# Mutating an antibody Fv against an Aquimarina ferredoxin subunit

The surface this antibody Fv covers is made mostly of loops, with a short helical stretch among them, and it mixes charged side chains with nonpolar patches and exposed backbone. It belongs to the nitrite reductase/ring-hydroxylating ferredoxin subunit from Aquimarina. Every structure here is predicted, and every reported effect comes from scoring a modelled interface rather than from measurement.

Target sequence: MKYILSIISLLLFISCADDDRIQNPYLPNVAVNFQVNLNLPQFNELDFPGGSAVLRREDTGIYGTYIRNIDNTTFVAFELTDPNHKIQACSSLNVANEKATCGCSDANSYNLIFGQPEDSSLPYSLKAYRVQKQGNILTITN

Starting heavy and light chains: VH: EVQLLESGGGLVQPGGSLRLSCAASGFLFDFVEMNWVRQAPGKGLEWVSSITYDGGDTYYADSVKGRFTISRDNSKNTLYLQMNSLRAEDTAVYYCAGWSIEKNRYVWGQGTTVTVSS VL: DIQMTQSPSSLSASVGDRVTITCRSSQRIYKNLNWYQQKPGKAPKLLIFVADALVSGVPSRFRGSGSETDFTLTISGLQPEDSATYYCQQYYSHPYTFGGGTKVEIK

Backbone model:
């Protein structure tokens, strides 16, 4: 009984490592490595829990990155490209009121707390980036 | 360096055919929608055609539908526009344009000139 | 097709002026709008996308605003190098239509 549970846990770890690298056929693995200085006025909202910012510039992913302050220690970051169909100009997500909405006719929408699609039949959540805070500097990486 | 370069423009008679090429370099070409946009002499910009990253879906302006064919060869990082049954109103500078993931913006070529006259 | 109505078609202004260009879509496009600058003999240059996102390296005197159907490009403190033709373009759905353009001249 005890050894059977251990074997199952080991098999799950092996499977996760390989499958995670190729699970979204629509979004390329582009390099993301940029910093946000929380002292800048454009990021005033991001300096408190529940605050957020949108960055659409070089090194912010395919169409840009949304960042949200959870509790001043934990931040989340999401790619602003619809992960559920071929990339088009309309695939750039429109951000309003903690929701990201695809500009294409499908109007796929995602909550910006966890990146989950509002239509649970959609197979992919928003692509997440890692966020690390040191002092007043956030570093966002993939 | 991210760059798009059009070629294949020239002078052609009405009813003739011409094939435009757009070579991409420094571009994550396989993951972006590509576009042809034209500008007639002294006129504004007109969108002509789009093609999805894999070539699976194509879109055309009504003015060119049935006469123009957009295609791409991702192994060569090249976009094409086959133009058949050319008309005088097709006279324009033709630009290719695409989203650059590297730059997080649209990148345009310098354009190639197509002149349709008898 | 979504028609983009841009106004004015031309304007003349002095260095330092505030210039406003408007673009109206025939249906809702949310914020799926680009603003371009084009100088004679050159390809268009993207200034603003998603209606209000300034492209990196574009001067901060350029500002985009609006959503849904009504959009504005504002140049605060017009400079000699801003003499150009400006276009809006929607990218909500194919065909990705352009506005008719606004030619900005320096007095």
């Amino acid at each position: 009984m005890k050894y059977i549970l251990s074997i199952i846990s080991l098999l799950l770890f092996i499977s996760c490592a390989d499958d995670d690298r190729i699970q979204n056929p629509y979004l390329p693995n582009v390099a993301v490595n940029f910093q946000v200085n929380l002292n800048l006025p454009q990021f005033n909202e991001l300096d408190f829990p529940g605050g957020s910012a949108v960055l659409r510039r070089e090194d912010t992913g395919i169409y840009g990155t949304y960042i949200r302050n959870i509790d001043n220690t934990t931040f989340v970051a999401f790619e602003l490209t619809d992960p559920n169909h071929k990339i088009q100009a309309c695939s750039s997500l429109n951000v309003a009121n903690e929701k990201a909405t695809c500009g294409c006719s499908d109007a796929n929408s995602y909550n910006l707390i966890f990146g989950q699609p509002e239509d649970s039949s959609l197979p992919y959540s928003l692509k997440a980036y890692r966020v690390q805070k040191q002092g007043n500097i956030l570093t966002i990486t993939n | 360096e991210v760059q798009l370069l059009e070629s294949g423009g020239g002078l052609v008679q009405p009813g003739g055919s011409l094939r435009l090429s757009c070579a991409a370099s420094g571009f994550l070409f396989d993951f972006v929608e590509m576009n042809w946009v034209r500008q007639a002499p002294g006129k504004g910009l007109e969108w002509v055609s789009s093609i999805t990253y894999d070539g699976g879906d194509t879109y055309y302006a009504d003015s060119v539908k049935g006469r123009f064919t957009i295609s791409r060869d991702n192994s060569k990082n090249t976009l094409y526009l086959q133009m058949n049954s050319l008309r005088a109103e097709d006279t324009a500078v033709y630009y290719c344009a695409g989203w650059s993931i590297e730059k997080n913006r649209y990148v345009w070529g310098q354009g190639t000139t197509v002149t349709v006259s008898s | 097709d979504i028609q983009m109505t841009q106004s004015p078609s031309s304007l003349s202004a002095s260095v330092g002026d505030r210039v406003t260009i408007t673009c109206r879509s025939s249906q809702r496009i949310y914020k799926n709008l680009n603003w371009y600058q084009q100088k004679p003999g050159k390809a268009p240059k993207l200034l603003i996308f998603v209606a209000d996102a300034l492209v990196s390296g574009v001067p901060s005197r350029f500002r985009g605003s609006g959503s849904e159907t009504d959009f504005t490009l504002t140049i605060s403190g017009l400079q000699p190098e801003d003499s150009a033709t400006y276009y809006c373009q929607q990218y909500y759905s194919h065909p990705y239509t352009f506005g008719g353009g606004t030619k900005v001249e320096i007095k």

Numbering runs sequentially along each chain, without an antibody numbering scheme. Binder residues are marked heavy or light. Each trial makes one mutation in the baseline, the best design so far, and is compared with it.

## The light chain near target R57

Trial 1 changes light S to N at position 56, in CDR-L2, where the serine makes no steady contact with the target. Predicted affinity is essentially unchanged, and the baseline stays. The asparagine does reach target R57 and rests against it, but a small contact at the rim, probably exposed to water, seems to be worth little.

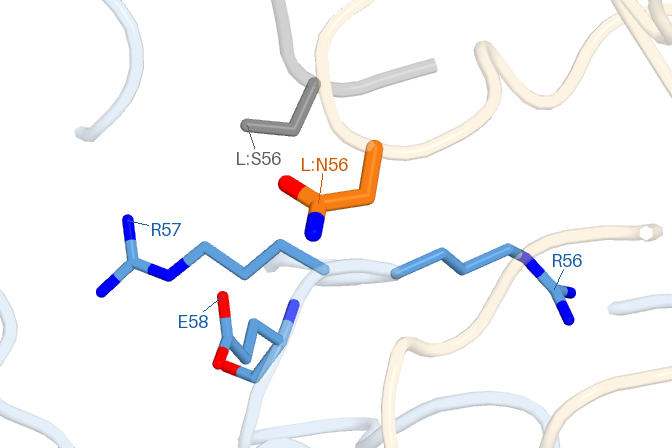
Light S to N at position 56 beside target R56, R57 and E58, with the old side chain in gray, the new one in orange and target residues in blue. Here and below, any dashes link polar atoms that lie close in one sampled model; the text counts only contacts that most of the models share.

Trial 2 replaces the same free serine with a much larger residue: light S to W at position 56. This variant scores level with the baseline and is not kept. Tryptophan also lies against target R57. Aromatic rings can pair well with arginine, yet two very different side chains make this contact without a computed gain, which suggests that the position has little influence.

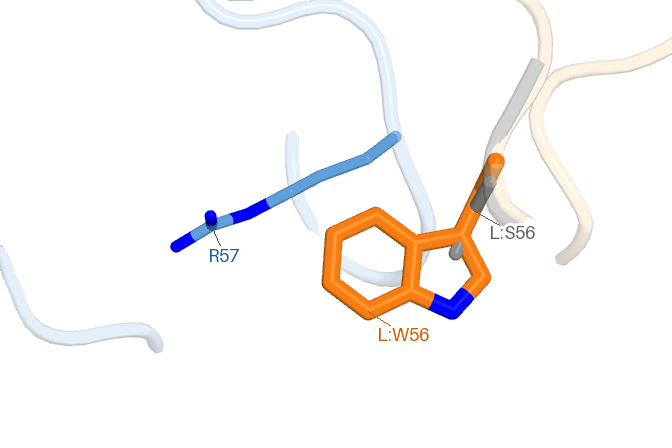
Light S to W at position 56, shown with target R57.

## The CDR3 loops at target V30 and G103

Trial 3 mutates heavy I to F at position 101, in CDR-H3. The isoleucine sits against target V30 and I62. Predicted affinity increases, and heavy F101 joins the baseline. The ring keeps both contacts and extends to target P28, while heavy N104 loses its hydrogen bond to the backbone of target G61. Proline, valine and isoleucine form a nonpolar patch, and covering more of it probably outweighs the lost bond.

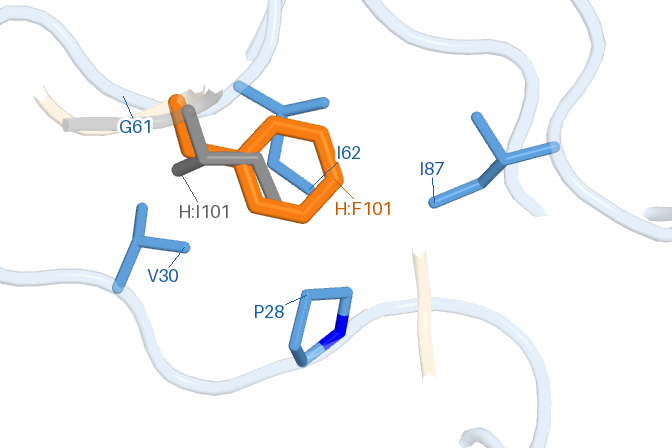
Heavy I to F at position 101, with target P28, V30, G61, I62 and I87.

In trial 4, the mutation is light Y to I at position 92, a CDR-L3 residue whose ring lies on target G103. Computed binding holds steady, so the tyrosine remains. Isoleucine only grazes target C90, G103 and C104. Since this looser fit has no evident cost, the ring's contact with the glycine is probably a minor part of the interface.

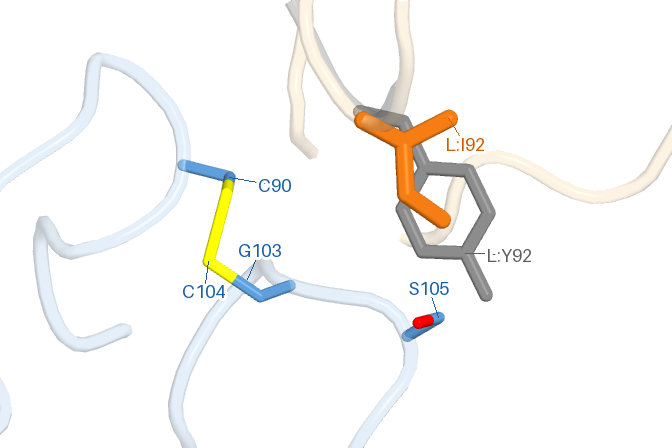
Light Y to I at position 92, with target C90, G103, C104 and S105.

## CDR-H2 and target K86

Trial 5 takes heavy D to N at position 54. The aspartate lies against target K86 and forms a salt bridge with it. The mutation is predicted to destabilize the complex severely and is discarded. The variant has no reliable pose, so its contacts cannot be read. Asparagine has nearly the shape of aspartate but no charge, which points to the negative charge as the feature that matters beside this lysine.

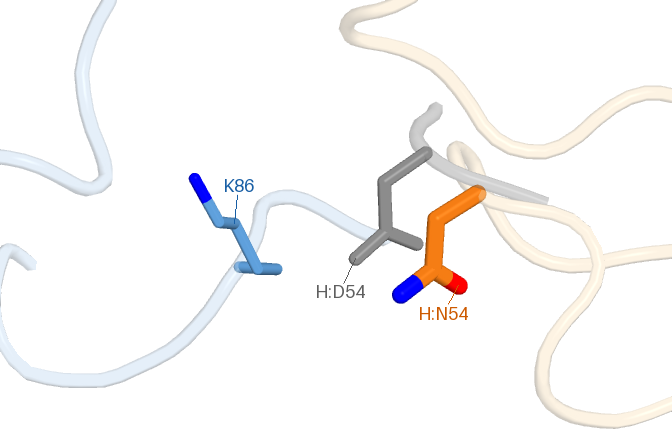
Heavy D to N at position 54, shown with target K86.

Next door, trial 6 changes heavy Y to L at position 53, where the tyrosine also rests on target K86. The variant scores below the baseline and is set aside. Leucine still touches the lysine, and heavy N104 even gains hydrogen bonds to target T60 and the backbone of target R57, so the contacts alone do not explain the drop. One possibility is that a flat aromatic ring supports a long, positively charged side chain better than a branched aliphatic group does.

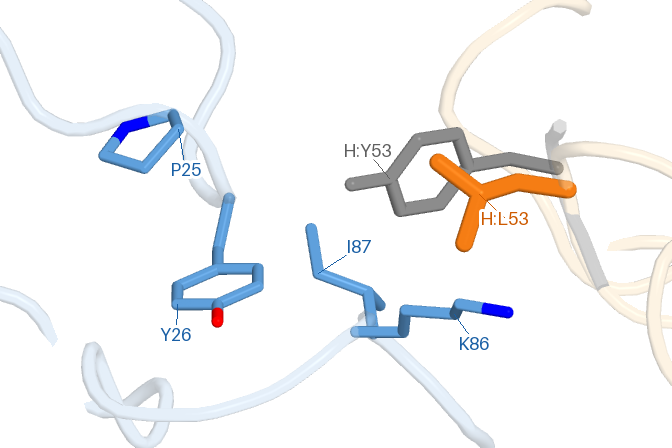
Heavy Y to L at position 53, with target P25, Y26, K86 and I87.

Trial 7 mutates heavy D to G at position 57, removing the other aspartate that forms a salt bridge with target K86. Computed binding goes down sharply, and the aspartate stays. No dependable placement of the Fv emerges. Glycine gives up the charge and may also loosen the loop, and this trial alone cannot separate the two effects.

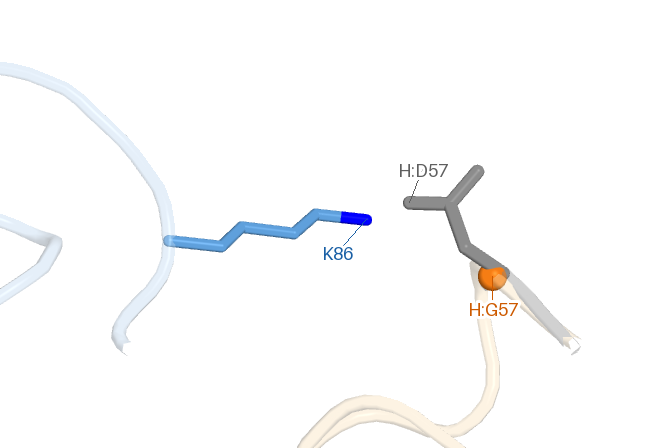
Heavy D to G at position 57, shown with target K86.

## Contacts with target A89, I62 and K86

Trial 8 changes light Y to K at position 91, in CDR-L3. In the baseline this tyrosine covers target A89 and C90, in the helical stretch. Predicted affinity decreases steeply, and the mutation is dropped. The modelled complex is too uncertain to show where the lysine goes. A likely reason for the loss is that a broad ring suits these small, uncharged residues, whereas lysine offers less cover and brings a charge that is costly to bury.

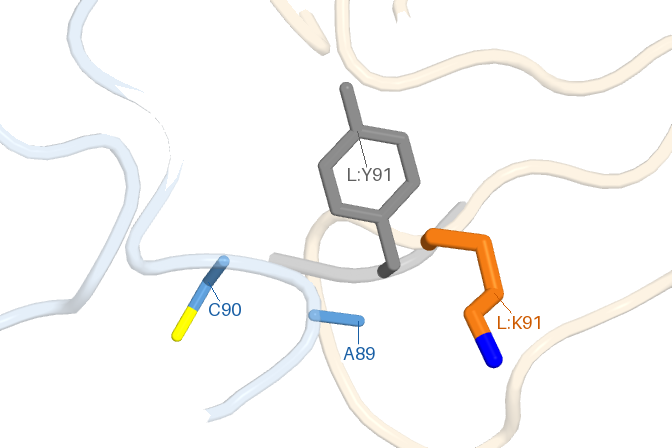
Light Y to K at position 91, with target A89 and C90.

Trial 9 moves to CDR-H3, with heavy N to E at position 104. The asparagine touches target R56 and R57 and hydrogen bonds to the backbone of target I62. The variant scores far below the baseline and is not carried forward. It yields no trustworthy pose. An acid might seem a natural partner for two arginines, but target E58 and the backbone around I62 are also close. The site may therefore be poorly suited to a negative charge, especially one partly shielded from water.

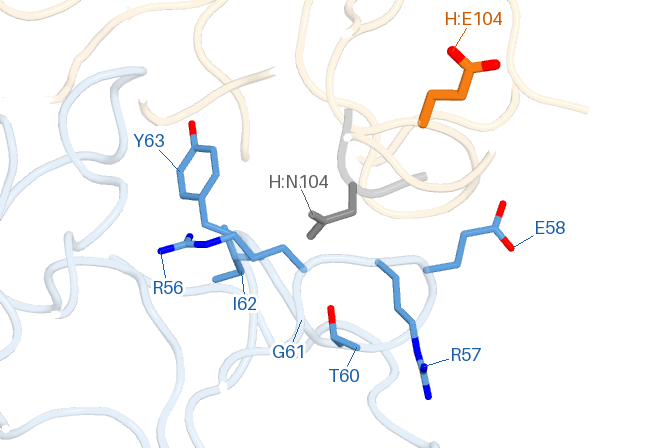
Heavy N to E at position 104, with the variant laid onto the earlier design's pose and target R56, R57, E58, T60, G61, I62 and Y63 drawn.

Trial 10 returns to the aspartate paired with target K86 and mutates heavy D to L at position 57. A large decrease in predicted affinity follows, leaving the baseline as it is. Again the pose is uncertain. Leucine is close to aspartate in size and lacks the flexibility of glycine, so the simplest explanation for both results at this position is the missing salt bridge.

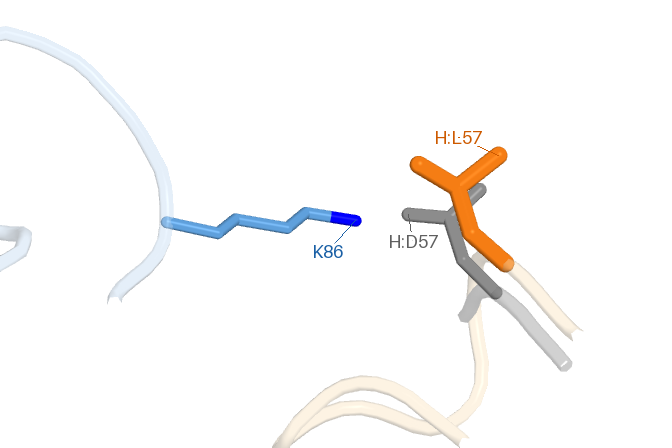
Heavy D to L at position 57, shown with target K86.

In trial 11, light Y to N at position 96 replaces another CDR-L3 ring that rests on target A89. Computed binding goes down, and the tyrosine is retained. The asparagine has no steady contact with the target. It is probably too short to reach the alanine, leaving part of that nonpolar surface uncovered.

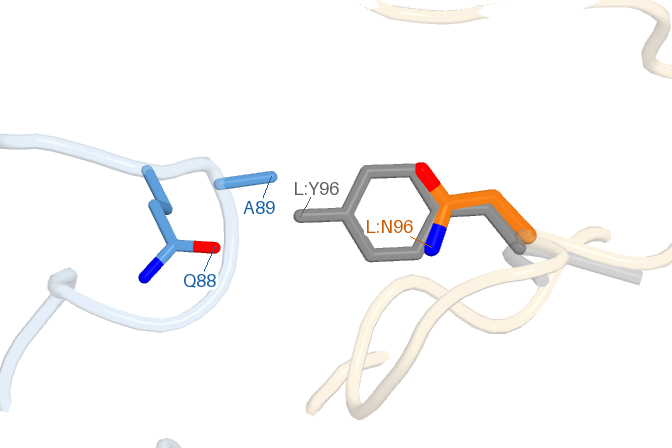
Light Y to N at position 96, with target Q88 and A89.

Trial 12 changes heavy E to Y at position 33, in CDR-H1. The glutamate lies along target Q88 and hydrogen bonds to the backbone of target A89. This mutation is predicted to destabilize the complex greatly, so it is left behind. With no reliable pose, the cause is open. Backbone hydrogen bonds demand precise geometry, and a bulky tyrosine may both miss this one and crowd its neighbors.

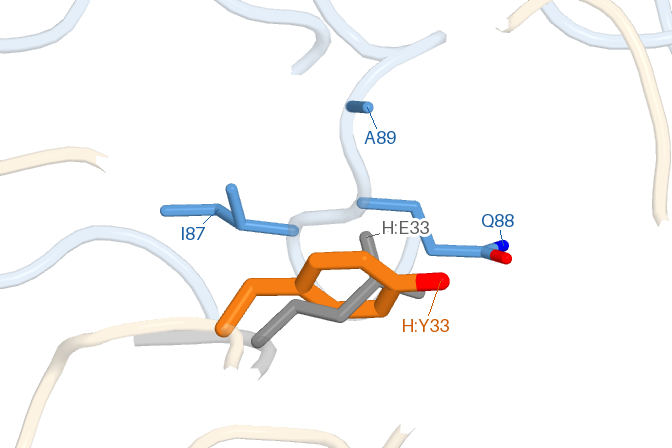
Heavy E to Y at position 33, with target I87, Q88 and A89.

## Along CDR-H3

Trial 13 mutates heavy N to F at position 104, the asparagine that touches target R56 and R57 and bonds to the backbone of target I62. Predicted affinity increases substantially, and heavy F104 enters the baseline. The hydrogen bond is gone, but the ring fits against target R56, R57, E58, I62, Y63 and G64. Broad contact with this loop appears to be worth more than the polar bond. Read alongside the glutamate trial, this suggests a site that prefers a large neutral surface, which can lie against the arginines without repelling target E58.

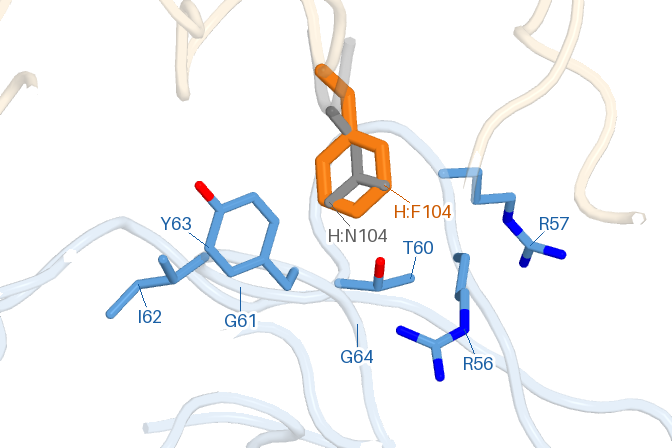
Heavy N to F at position 104, with target R56, R57, T60, G61, I62, Y63 and G64.

Trial 14 takes heavy Y to R at position 106, where the tyrosine only brushes target A89. The variant scores well below the baseline, a large loss, and is discarded. Arginine brushes the same alanine, so direct contacts do not account for the result. The tyrosine may help shape CDR-H3 or seat it against the light chain.

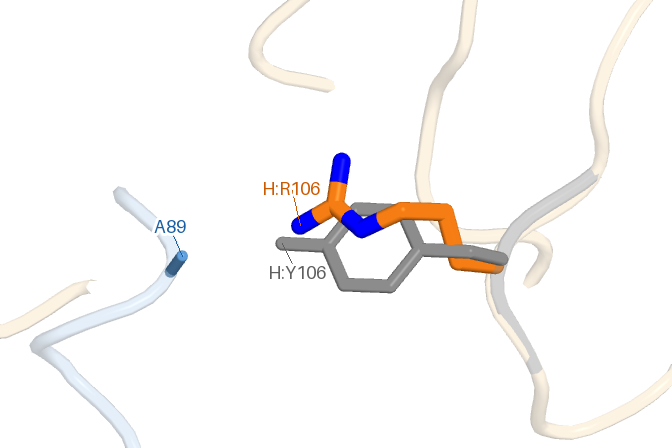
Heavy Y to R at position 106, shown with target A89.

Trial 15 reverses a charge with heavy E to K at position 102. The glutamate makes only glancing contact with target E58. Computed binding stays about the same, and the mutation is not adopted. Lysine remains just as marginal to E58, while elsewhere heavy Y59 gains a hydrogen bond to target Q88. The side chain at position 102 is probably too exposed and too distant for its charge to matter much.

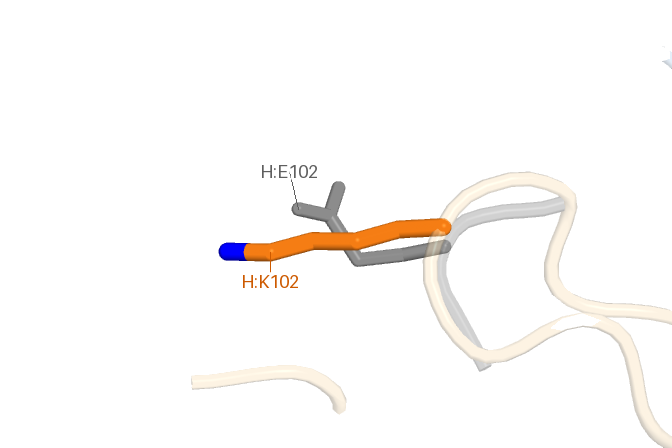
Heavy E to K at position 102, with no target residue near enough to be drawn.

## The whole interface

The best design overall is the baseline from trial 13, carrying heavy I to F at position 101 and heavy N to F at position 104. It scores far above the starting design, and its interface is predicted with confidence.

Final heavy and light chains: VH: EVQLLESGGGLVQPGGSLRLSCAASGFLFDFVEMNWVRQAPGKGLEWVSSITYDGGDTYYADSVKGRFTISRDNSKNTLYLQMNSLRAEDTAVYYCAGWSFEKFRYVWGQGTTVTVSS VL: DIQMTQSPSSLSASVGDRVTITCRSSQRIYKNLNWYQQKPGKAPKLLIFVADALVSGVPSRFRGSGSETDFTLTISGLQPEDSATYYCQQYYSHPYTFGGGTKVEIK

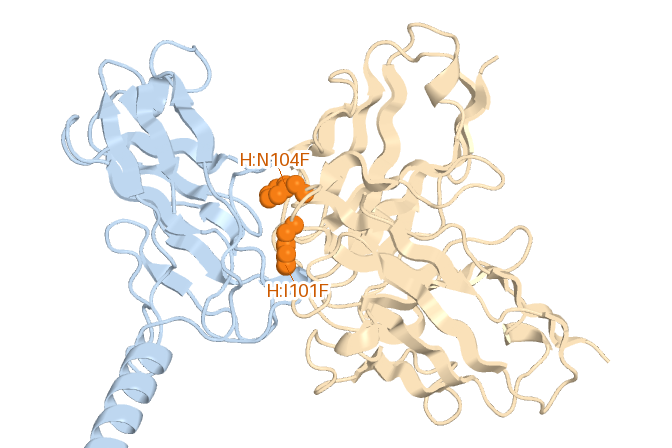
The whole final complex, with the target in pale blue, the binder in pale orange and the side chains that differ from the start as orange spheres.

The predictions favor aromatic rings at two CDR-H3 positions: heavy F101 over target P28, V30 and I62, and heavy F104 against the loop from target R56 to G64. At target K86, they favor negative charge at both heavy D54 and heavy D57, with the ring of heavy Y53 alongside. Around target Q88, A89 and C90, they favor heavy E33 for its backbone hydrogen bond and light Y91 and Y96 for cover. Heavy Y106 is also worth keeping, although it hardly meets the target.

Light positions 56 and 92 and heavy position 102 tolerate the mutations tried but offer no computed gain. The predictions argue against neutralizing either aspartate at target K86, putting tyrosine at heavy position 33, or trading the ring at heavy position 53 or light position 96 for a smaller side chain. They also disfavor a negative charge at heavy position 104 and a positive one at light position 91 or heavy position 106.